# Antibody Fv design against a bacterial BrnT family toxin

Target, BrnT family toxin: MHDENFEWDDGKAAENEAKHGVTFDMAREVFQDSFAIDIDDRSSAYGEDRFLIIGTVDGRLLTVAYTMRGETIRIISARSAAPYERRMYHEENKA

Starting Fv, numbered sequentially along each chain: VH: QITLKESGPTLVKPTQTLTLTCTFSGFSLSEAGVTVSWIRQPPGKALEWLALISHLGRPRNNPSLKSRLTVTKDTSKNQVVLTMTNMDPVDTATYYCARKKSGGGFDYWGQGTLVTVSS VL: DIQMTQSPSSLSTSVGDRVTITCRASQGIDNYLAWYQQKPGKAPKLLIYEATTLQSGVASRFSGSGSGTDFTFTISSLQPEDVATYFCQQYYGFILTFGQGTKLEIK

All structures and binding effects here came from computation, not experiment.

## CDR-H2 and neighbouring CDR-H1

Swapping heavy-chain His55 to Phe lowered predicted affinity. His55 had rested against target Phe51 and Tyr66 and hydrogen-bonded to Tyr66. Phe cannot make that bond, a possible cause, but the mutant could not be placed reliably on the target.

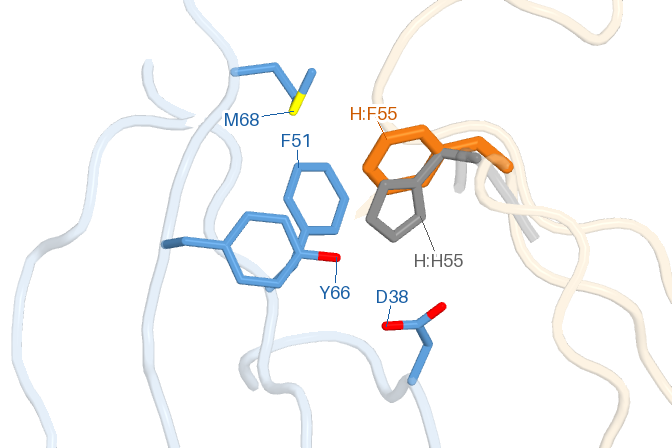
Heavy-chain His55 to Phe, with the old side chain gray, the new one orange, and target Asp38, Phe51, Tyr66 and Met68 blue. Each close-up shows one of several predicted models, with close polar atoms joined by dashes; the text goes by what most predictions agree on, which may be fewer bonds.

Heavy-chain His55 to Ile with Leu56 to Trp was expected to give a weaker binder than the starting Fv. This replaced both the partner of target Tyr66 and a leucine touching target Phe31 and Asp38. The binding geometry was too uncertain to explain the drop.

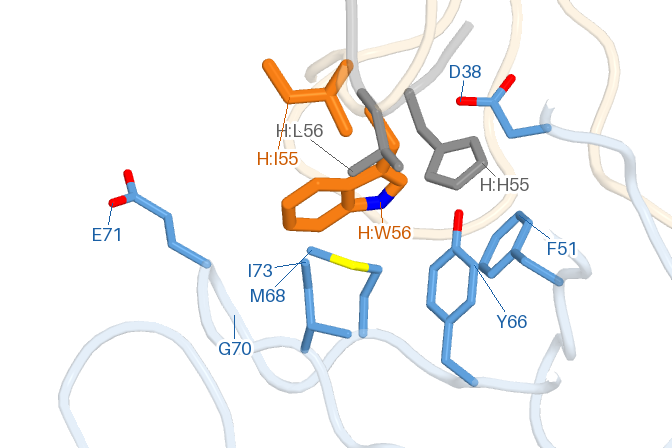
Heavy-chain His55 to Ile and Leu56 to Trp, laid onto the parent's pose near target Asp38, Phe51, Tyr66 and Met68.

Heavy-chain Ala32 to Gly with Ser54 to Asn raised predicted affinity, and this mutant became the parent sequence, the base for further swaps. Ala32 had leaned on target Met68, which Gly only grazed, while Asn54 kept serine's hydrogen bond to target Asp38. Heavy-chain Leu56 traded target Asp38 for Met68 and Ile73, plausibly better company for a nonpolar side chain, though neither swap was isolated here.

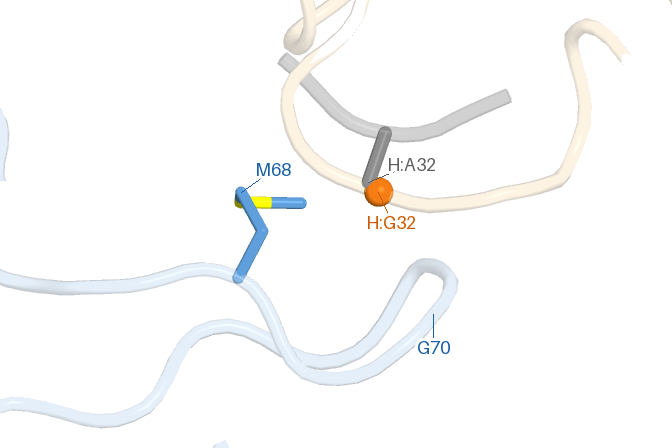
Heavy-chain Ala32 to Gly beside target Met68 and Gly70.

## CDR-L3

With light-chain Phe94 to Leu, predicted affinity was much higher, and the swap joined the parent sequence. Phe had contacted target Met88 and Glu92; Leu held both and also reached Ile37, suggesting that a flexible aliphatic side chain fitted this largely nonpolar patch better. Elsewhere, heavy-chain Asn54 gained a hydrogen bond to target Asp40, and heavy-chain Ser102 exchanged its bond to target Asp49 for contact with Phe51.

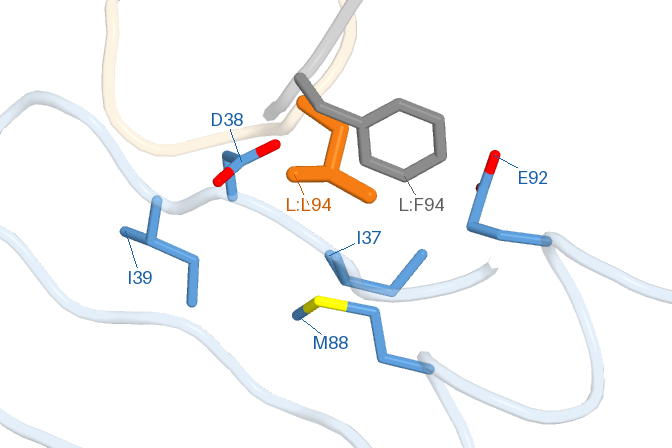
Light-chain Phe94 to Leu beside target Ile37, Met88 and Glu92.

## CDR-H3 and the surrounding loops

A mutant combining heavy-chain His55 to Ile, Leu56 to Phe and Ser102 to Trp was expected to be a far weaker binder. His55 and Leu56 had covered the target's hydrophobic face around Met68, while Ser102 hydrogen-bonded to the backbone of target Asp40 and Arg50. Added bulk and lost polar groups may have hurt, but no dependable complex emerged to show how.

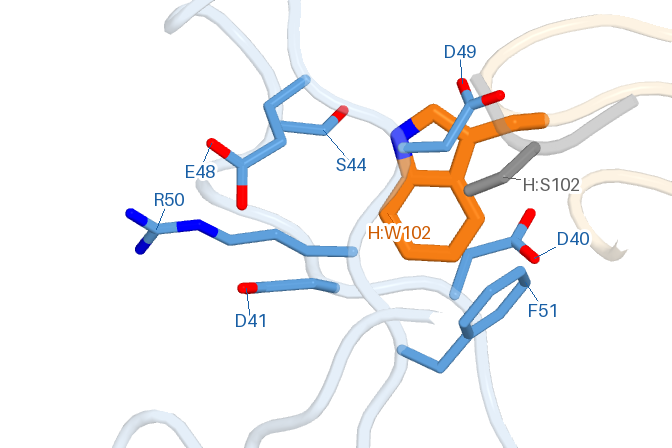
Heavy-chain Ser102 to Trp near target Asp40, Asp49, Arg50 and Phe51.

For heavy-chain Val34 to Ile with Lys100 to Arg, predicted affinity was lower. Neither residue at position 34 held a lasting target contact. Arg100 formed salt bridges with target Asp40 and Asp41, where Lys had paired only with Asp41. However, heavy-chain Asn54 lost Asp40 and light-chain Tyr91 lost Asp41, so Arg may have displaced more useful partners.

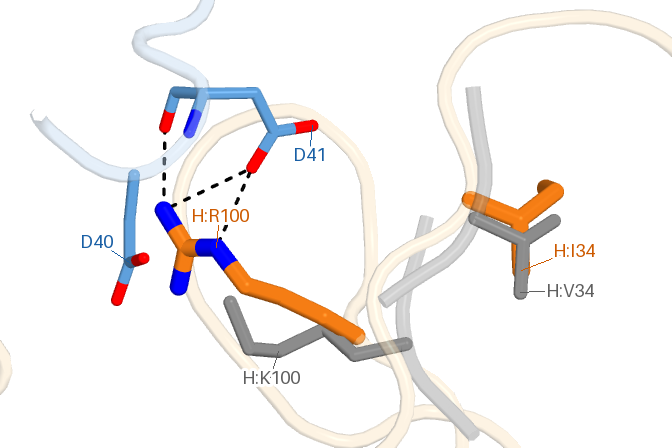
Heavy-chain Val34 to Ile and Lys100 to Arg with target Asp40 and Asp41.

Heavy-chain Gly33 to Phe was expected to make a weaker binder. The ring settled against target Phe51 and Met68, which Gly had only brushed, and the backbone of light-chain Tyr91 gained a hydrogen bond to target Arg42. These added contacts did not explain the decline.

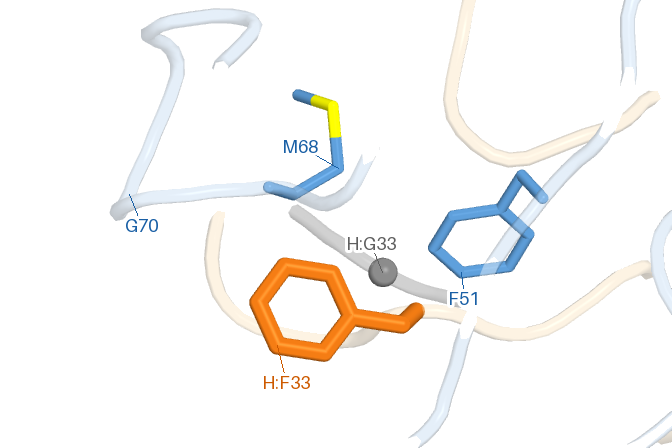
Heavy-chain Gly33 to Phe beside target Phe51, Met68 and Gly70.

Pairing heavy-chain Lys101 to Ala with light-chain Leu94 to Ile lowered predicted affinity. Ala gave up a marginal contact with target Asp41, and Ile met target Ile37, Met88 and Glu92 just as Leu had. Either the lost charge near an acidic surface or the altered branching could have been responsible.

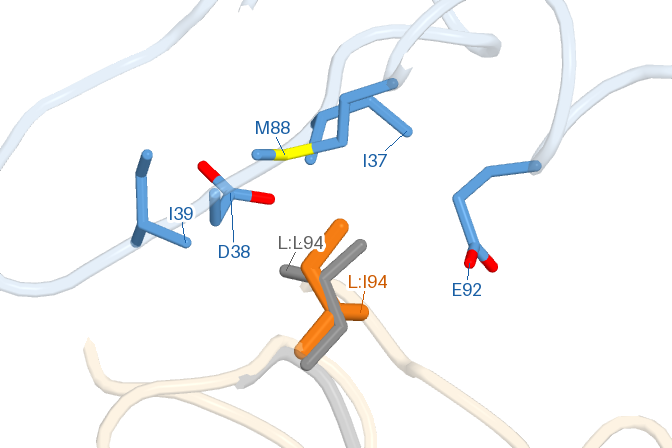
Light-chain Leu94 to Ile beside target Ile37, Met88 and Glu92.

Heavy-chain Gly32 to Thr with His55 to Ile left predicted affinity far lower. Gly32 had skimmed target Gly70, and the His55 ring had lain against target Phe51, Tyr66 and Met68. Like the other Ile55 mutants, this one had no trustworthy placement, hinting that a beta-branched residue suited that site poorly, although Ile55 was never tested alone.

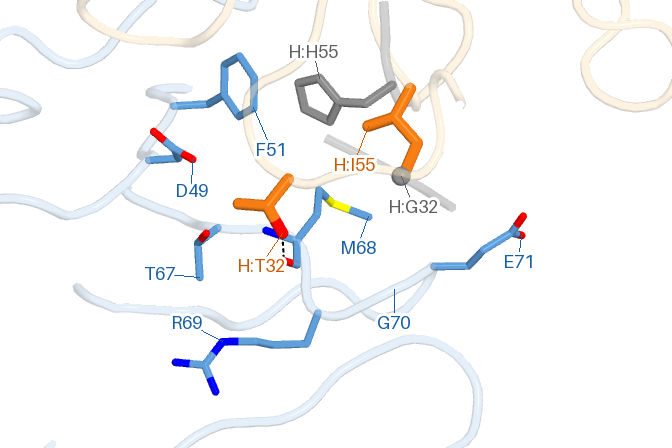
Heavy-chain Gly32 to Thr and His55 to Ile near target Phe51, Met68 and Gly70.

The mutant carrying light-chain Glu50 to Arg and Tyr92 to Ser was expected to be a weaker binder. Both positions had been largely idle. Now Arg50 contacted target Ser43, and both formed hydrogen bonds with target Arg42. Meanwhile, heavy-chain Lys100 moved from target Asp41 to Asp40, and heavy-chain Asn54 lost Asp40, perhaps outweighing the gains.

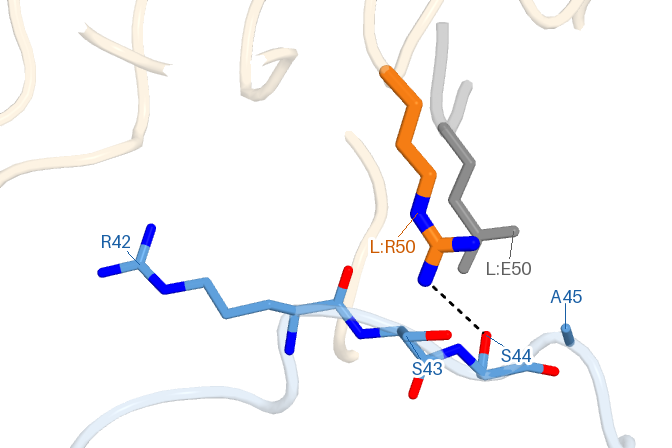
Light-chain Glu50 to Arg beside target Arg42, Ser43 and Ser44.

## The target's hydrophobic face and adjacent aspartates

Swapping heavy-chain Leu56 to Asn made predicted affinity much lower. Leu had nestled among target Phe31, Met68 and Ile73, whereas Asn hydrogen-bonded to target Asp38 and Tyr66. Polar bonds, which compete with water, probably could not repay the lost hydrophobic burial. Target Asp40 also passed from heavy-chain Asn54 to Lys100 again.

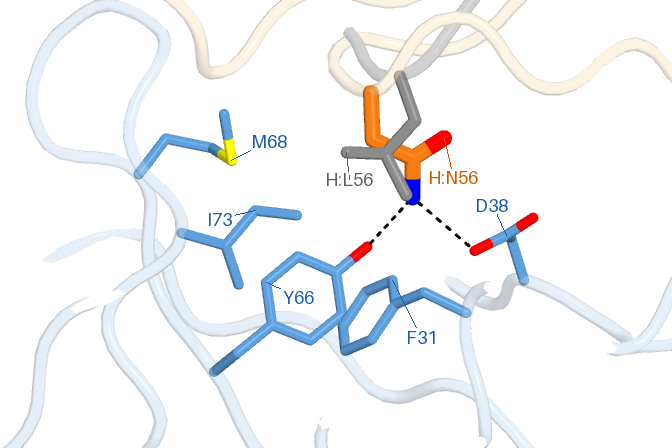
Heavy-chain Leu56 to Asn among target Phe31, Asp38, Tyr66, Met68 and Ile73.

With heavy-chain Lys100 to Leu, the Fv was expected to be a weaker binder. The salt bridge to target Asp41 gave way to a nonpolar contact with target Asp40, likely a poor match for a carboxylate. Charge alone may not suffice here, since the Arg100 mutant also fell short, albeit alongside another swap.

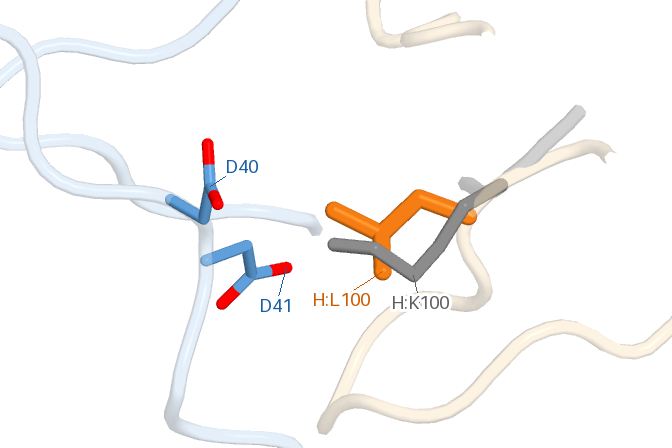
Heavy-chain Lys100 to Leu beside target Asp40 and Asp41.

Together, heavy-chain His55 to Phe, heavy-chain Gly104 to Gln and light-chain Ile95 to Thr gave higher predicted affinity, and all entered the parent sequence. Phe55 lost the hydrogen bond to target Tyr66 but stayed against Phe51, Tyr66 and Met68 and added Asp40, while heavy-chain Arg58 reached target Ile53. Gln104, like Gly, only grazed target Asp41, and position 95 still made no stable contact. Phe55 alone had lowered the starting Fv's predicted affinity, so the gain may have depended on the altered background or the accompanying swaps.

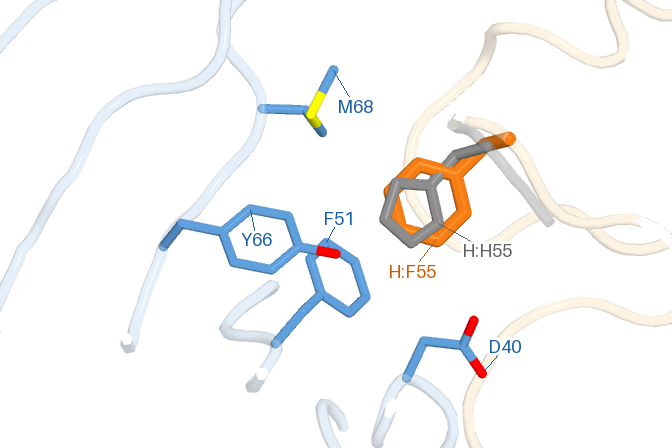
Heavy-chain His55 to Phe among target Asp40, Phe51, Tyr66 and Met68.

Reverting heavy-chain Gly32 to Ala, Asn54 to Ser and Phe55 to His was expected to yield a much weaker binder. His55 regained its bond to target Tyr66, but Ser54 bonded to target Asp38 instead of Asp40, and Ala32 lacked even glycine's faint contacts. The Fv shifted, separating heavy-chain Ser30 from target Glu71 and heavy-chain Leu56 from target Ile73.

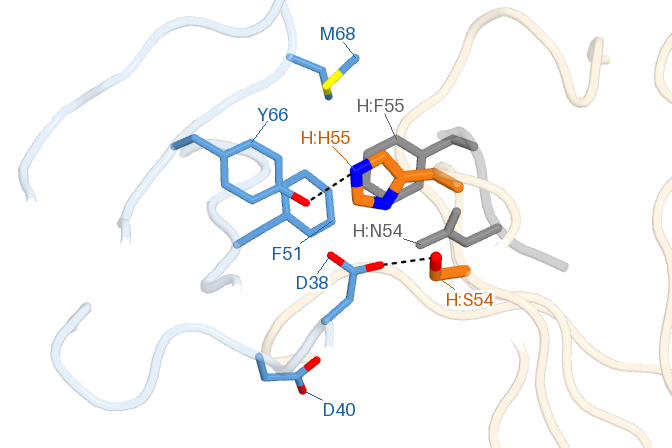
Heavy-chain Asn54 to Ser and Phe55 to His near target Asp38, Asp40 and Tyr66.

After heavy-chain Asn54 to Ser alone, predicted affinity was far lower. The hydrogen bond again moved from target Asp40 to Asp38 and the Fv changed position, with heavy-chain Phe55 losing target Asp40 and Tyr66. The longer amide side chain therefore appeared to keep CDR-H2 aligned on the target.

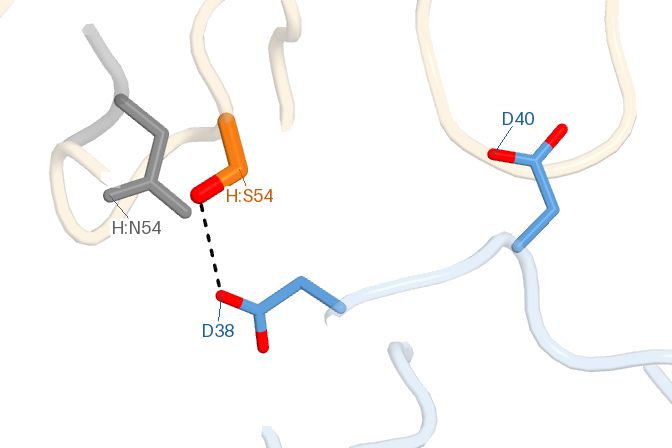
Heavy-chain Asn54 to Ser beside target Asp38 and Asp40.

## The whole interface

The best design carried heavy-chain Gly32, Asn54, Phe55 and Gln104 with light-chain Leu94 and Thr95. Its interface was confidently modelled, and its predicted affinity was much higher than the starting Fv's.

Final Fv: VH: QITLKESGPTLVKPTQTLTLTCTFSGFSLSEGGVTVSWIRQPPGKALEWLALINFLGRPRNNPSLKSRLTVTKDTSKNQVVLTMTNMDPVDTATYYCARKKSGQGFDYWGQGTLVTVSS VL: DIQMTQSPSSLSTSVGDRVTITCRASQGIDNYLAWYQQKPGKAPKLLIYEATTLQSGVASRFSGSGSGTDFTFTISSLQPEDVATYFCQQYYGLTLTFGQGTKLEIK

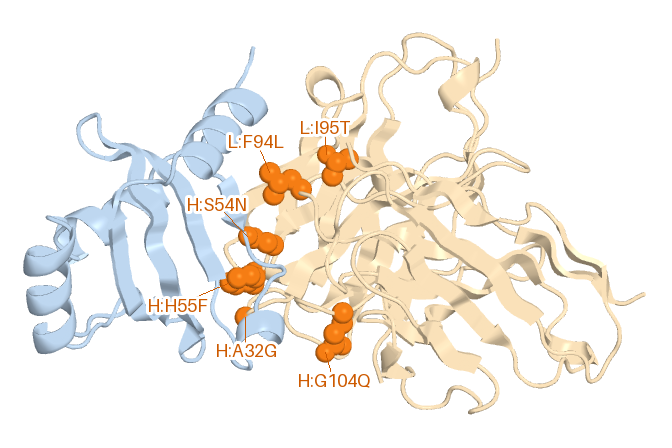
The final complex, with the target pale blue, the Fv pale orange and side chains that differ from the start as orange spheres.

The predictions favored nonpolar side chains on the target's hydrophobic patches: light-chain Leu94 against Ile37 and Met88, and heavy-chain Leu56 against Phe31, Met68 and Ile73. Heavy-chain position 55 seemed to need a flat ring over target Phe51 and Tyr66, with His or Phe depending on context.

Along the target's acidic stretch, they favored specific polar pairings: heavy-chain Asn54 with target Asp40 and heavy-chain Lys100 with target Asp41. Heavy-chain Arg58, never varied, formed a salt bridge with target Asp38, and light-chain Tyr32 and Tyr92 lay against target Arg42.

In the heavy chain, the predictions argued against Ser54, a polar Asn56, an uncharged Leu100, a bulky Phe33 and, less certainly, Ile55. Extra contacts did not raise predicted affinity when they came at the cost of heavy-chain Asn54's bond to target Asp40.